User: Which surface does this nanobody cover on its target, a MaoC family protein from Planococcaceae?

Target: MLKGKRITIGKEMAELEVGERLSLTEKIEDKDLMLYLGLTNDANPLYIQHDYAAETIYGQPIVPPIMLTGIVTAAVSKHLPGPGAHIIRQQLHFPKPVYHYAIVEFFLEITKLELATNQVTISVDAIDDEGECVMSGEVVVKTPEKTNTEQLSKKGVINGN

Starting nanobody: QVQLVESGGGSVQAGGSLRLSCAASGRAISIYDMAWFRQAPGKERENVAVINFFDDSTYYAESVKGRFTISRDNAKNTVYLQMNSLKPEDTAVYYCAANKNLDGIDLSEEAYDYWGQGTQVTVSS

Expert: It covers a patch of strands and adjoining loops, including target H93, P95, D125, I127 and C133. Numbering runs sequentially along each chain, without an antibody scheme. All structures and binding effects here are computed, not measured.

User: Swaps are always in the nanobody, and the working design is the best so far. In CDR1, I31 rests against target D125, I127 and C133. Is I31K predicted to bind better or worse?

Expert: Far worse, by prediction, with no reliable pose. Despite the nearby D125, a charged side chain probably suits this partly greasy spot poorly.

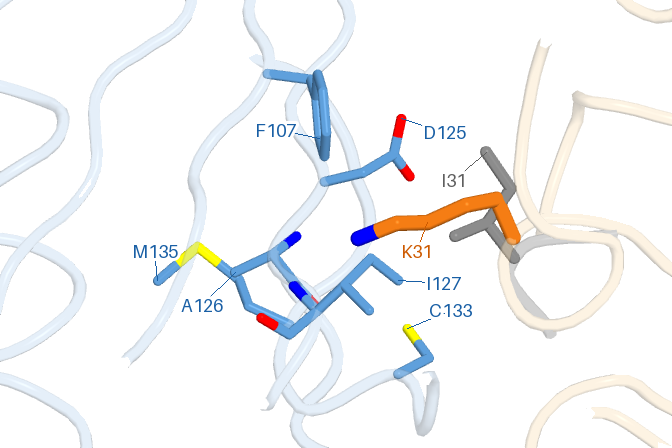
I31K overlaid on the earlier pose near target D125, I127 and C133, with the old side chain gray, the new orange and target residues blue. Throughout, dashed lines are the polar contacts of just the one model drawn; the description keeps to bonds found in a majority of the models.

User: S30 hydrogen-bonds to the backbone of target G131 and C133. In CDR3, L102 touches target G137 and E138, and its backbone bonds to Q91 and H93. True or false: S30G+L102P would impair recognition?

Expert: True, severely, in the prediction, and the pose is uncertain. Glycine lacks serine's hydroxyl and proline lacks a backbone NH, so either could cost hydrogen bonds.

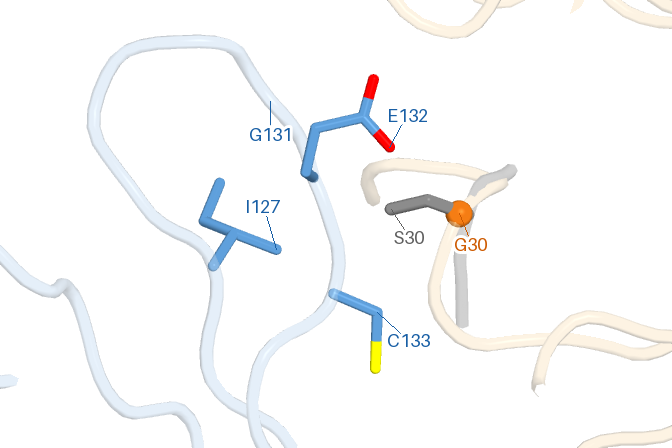
S30G beside target G131, E132 and C133.

User: F53, in CDR2, lies against target H93, P95, C133 and S136. Is the effect of F53P on predicted affinity positive, negative or null?

Expert: Strongly negative, as modelled. No dependable pose emerges. Proline probably cannot cover the same surface and may distort the loop.

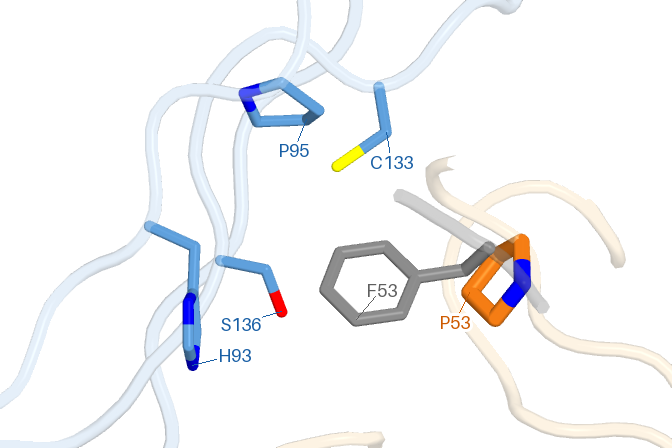
F53P near target H93, P95, C133 and S136.

User: R27, in CDR1, touches target F107 and forms a salt bridge with D125. With F53 still in place, check R27I+F53L: gain, loss or wash?

Expert: A large predicted loss, without a trustworthy pose. Removing either the charge or the aromatic ring could be responsible.

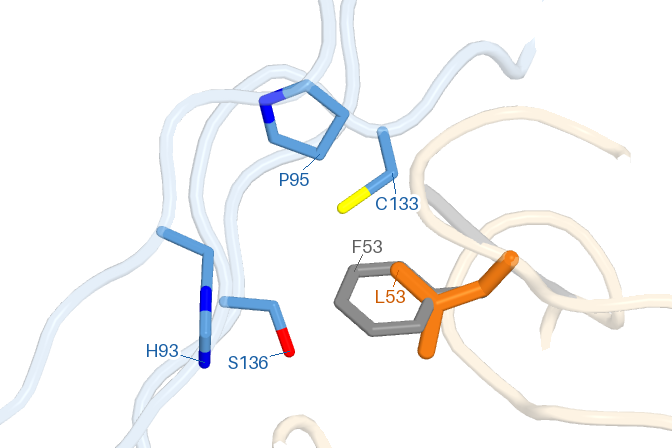
F53L overlaid on the earlier pose near target H93, P95 and C133.

User: Back to L102, beside target G137 and E138. In which direction does L102Y push modelled binding?

Expert: Upward, the prediction says, and this becomes the working design. Tyrosine lies against target H93, S136 and G137, hydrogen-bonding to S136 and the G137 backbone. A ring with a polar tip seems to suit these strands. Elsewhere, nanobody A28 meets target I127, and R27 pairs with target E109, near the like-charged R21.

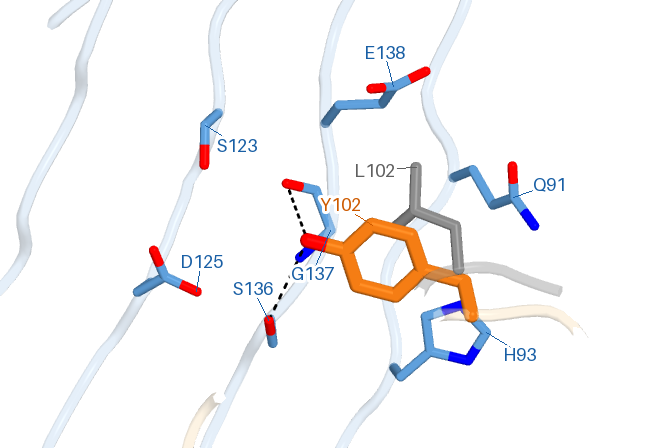
L102Y among target H93, S136 and G137.

User: I31 still touches target D125, I127 and C133. Is I31L predicted to bind less well than the working design?

Expert: Yes, it is predicted to bind much less well. Leucine keeps the same neighbors, while nanobody K100 loses a hydrogen bond to target S123. These contacts hardly explain so large a drop.

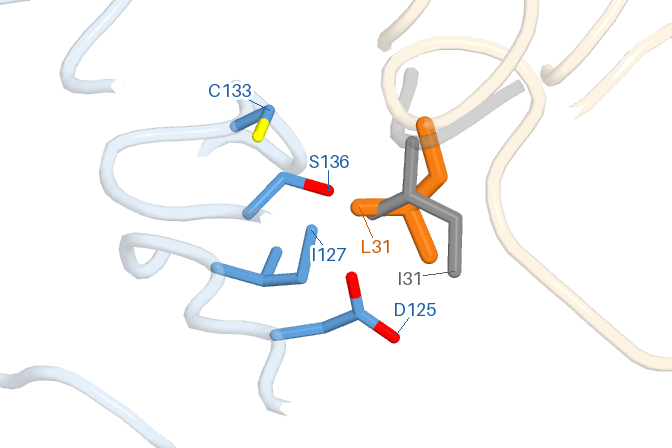
I31L against target D125, I127 and C133.

User: R27 now bridges to target E109. Is R27H expected to bind better or worse?

Expert: Predicted binding falls sharply, and the pose becomes unreliable. Histidine is shorter and mostly neutral, so it probably cannot sustain the salt bridge.

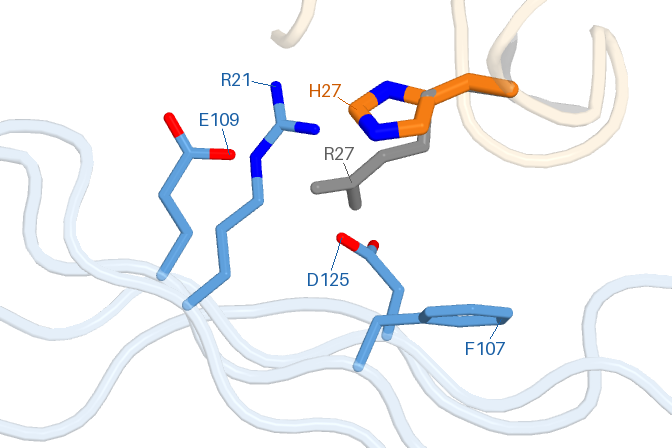
R27H near target R21 and E109.

User: F53 contacts target H93, P95 and S136, while D103 in CDR3 only grazes target Q91. Would F53Y+D103L impair recognition?

Expert: Yes, badly, as computed, with no convincing pose. The added hydroxyl may crowd the interface, or losing aspartate may unsettle CDR3; this trial cannot distinguish them.

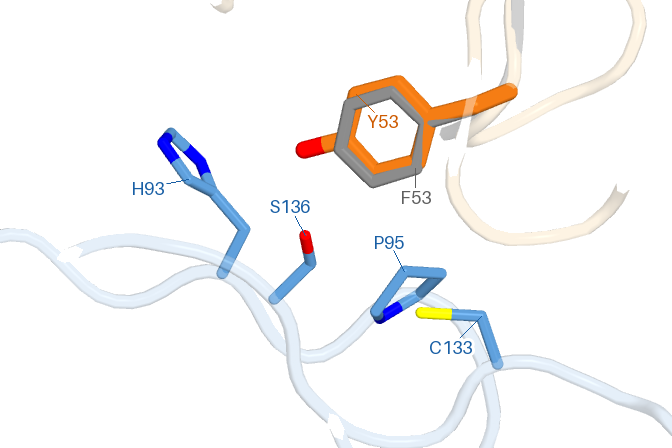
F53Y overlaid on the earlier pose near target H93, P95 and S136.

User: R27 pairs with target E109, and F54 in CDR2 sits on target H93 and P95. Is R27K+F54M positive, negative or null for computed affinity?

Expert: Positive, by prediction, and both swaps join the working design. Lysine keeps the salt bridge and methionine the packing. Nanobody D56 gains a salt bridge to target K96, though nanobody R72 also nears that positive charge. Nanobody S30 lets go of target C133, and F53 of H93. The interface may settle more favorably, but neither swap can be credited alone.

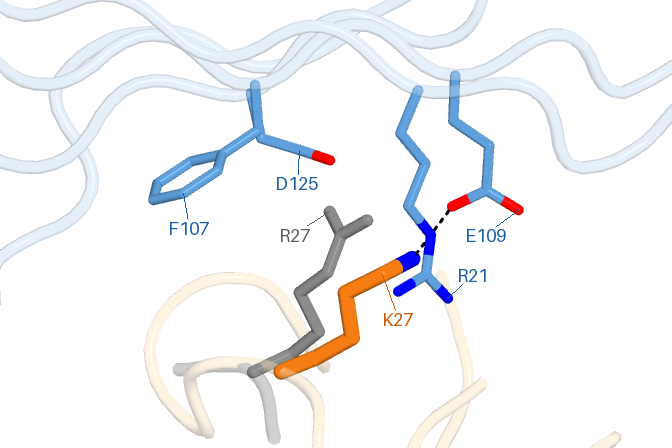
R27K near target R21 and E109.

User: Y102 touches target H93 and bonds to S136 and G137. Y102T: gain, loss or wash?

Expert: A heavy modelled loss. Threonine merely brushes H93, and both hydrogen bonds disappear. Its hydroxyl probably cannot reach as far.

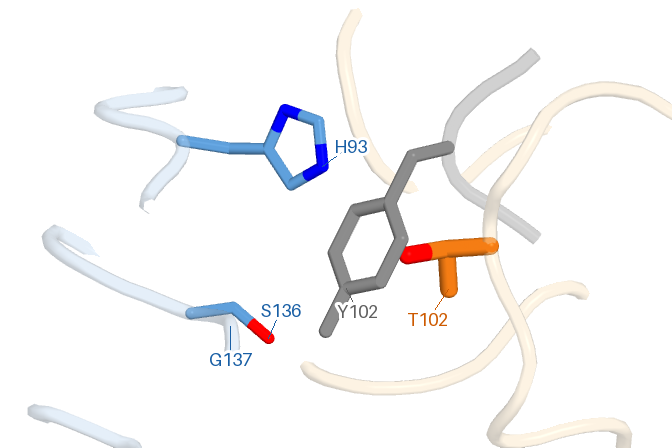
Y102T beside target H93, S136 and G137.

User: I31 now touches target D125 and C133, while D33 in CDR1 has no lasting target contact. Which way does I31L+D33N push predicted binding?

Expert: Upward in the prediction, so both swaps carry forward. Leucine also reaches target I127, framework N74 bonds to the backbone of target E130, and N33 makes no stable contact. Since I31L alone fared badly earlier, its effect seems to depend on context, perhaps D33N or the intervening R27K+F54M.

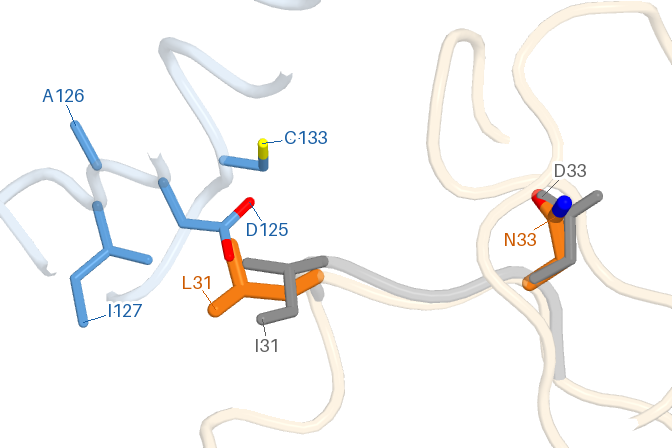
I31L+D33N, with target D125, I127 and C133 drawn.

User: L31 lies against target D125, I127 and C133. Is L31V expected to bind less well?

Expert: No, comparable binding is expected, and the working design keeps leucine. Valine retains D125 and C133 but misses I127, suggesting that contact is dispensable here.

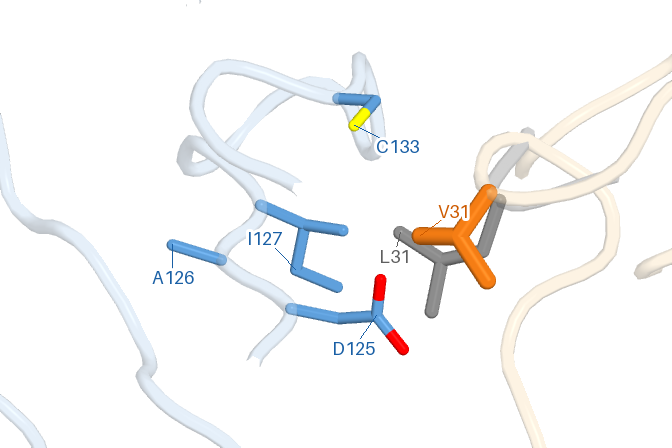
L31V near target D125, I127 and C133.

User: Y102 still bonds to target S136 and G137. In this newer working design, is Y102T better or worse?

Expert: Again far worse, as predicted. Threonine now touches and hydrogen-bonds to target H93, which apparently cannot replace tyrosine's reach to S136 and G137.

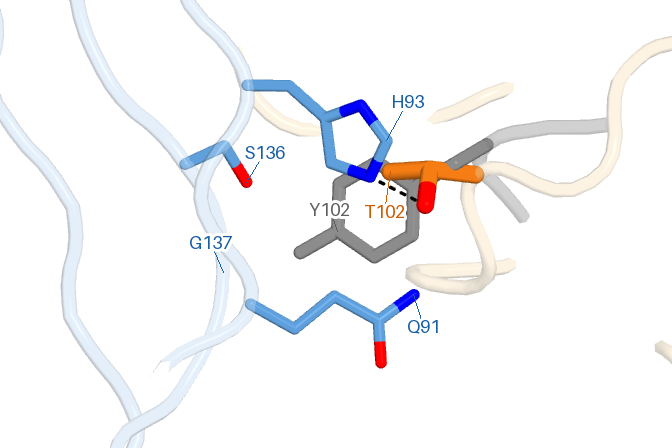
Y102T near target Q91, H93, S136 and G137.

User: S30 bonds to the backbone of target G131, and Y102 to S136 and G137. True or false: S30D+Y102F would impair recognition?

Expert: True, with a steep predicted drop and no credible pose. Aspartate brings negative charge near target E132, and phenylalanine lacks tyrosine's hydroxyl. Either could matter.

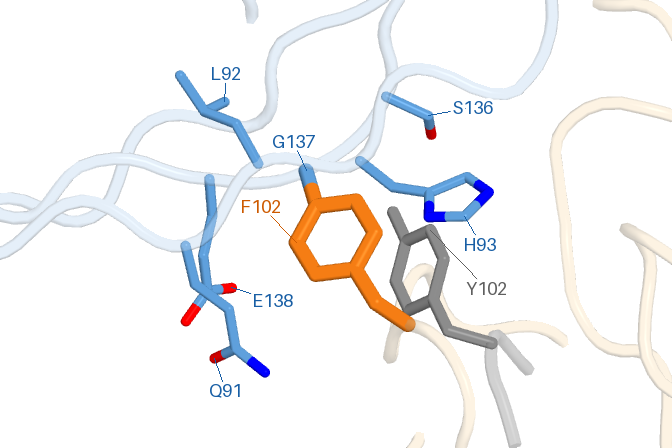
Y102F beside target H93, S136 and G137.

User: L31 remains against target D125, I127 and C133. Is L31W positive, negative or null for modelled affinity?

Expert: Strongly negative, by computation, and the nanobody cannot be placed with confidence. Tryptophan is probably too bulky for this spot.

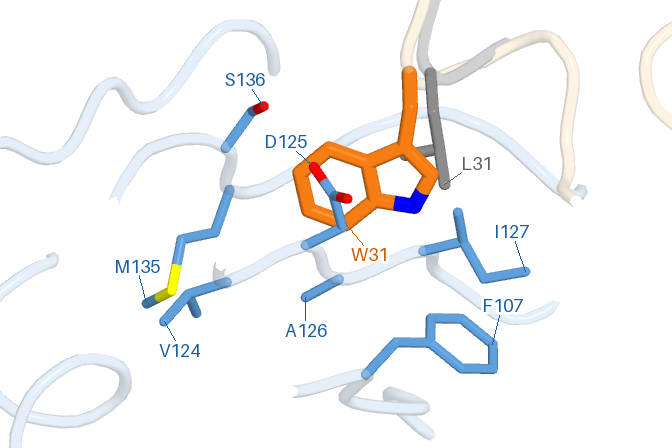
L31W overlaid on the earlier pose near target D125 and I127.

User: Which design comes out best overall?

Expert: The one carrying R27K+I31L+D33N+F54M+L102Y. It has a confidently modelled interface and is predicted to bind far better than the starting nanobody.

Final nanobody: QVQLVESGGGSVQAGGSLRLSCAASGKAISLYNMAWFRQAPGKERENVAVINFMDDSTYYAESVKGRFTISRDNAKNTVYLQMNSLKPEDTAVYYCAANKNYDGIDLSEEAYDYWGQGTQVTVSS

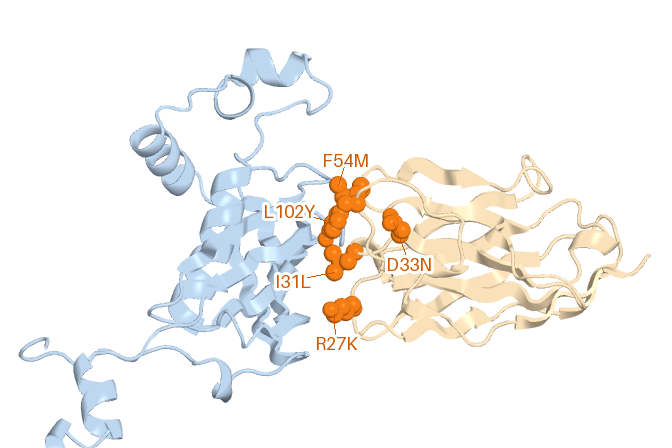
The final complex, with the target pale blue, the nanobody pale orange and side chains that differ from the start as orange spheres.

User: What does this target want from a binder?

Expert: The predictions favor tyrosine at nanobody position 102, covering target H93 and bonding to S136 and G137; this is the only improvement isolated to one swap. They favor a long positive side chain at 27, facing target E109, and a modest aliphatic one at 31, against D125 and C133, with the choice depending on context. Phenylalanine stays at 53, against target C133 and S136, while methionine fits at 54, over H93 and P95.

Polar contacts complete the modelled interface: nanobody S30 and N74 hold the target loop around G131, while K100 pairs with target D125, D56 with K96 and R72 with E132.

The predictions argue against lysine or tryptophan at 31, histidine at 27, proline at 53 and threonine at 102. The other replacements at 30 and 53 fare badly too, but only in paired swaps, so their individual cost remains uncertain.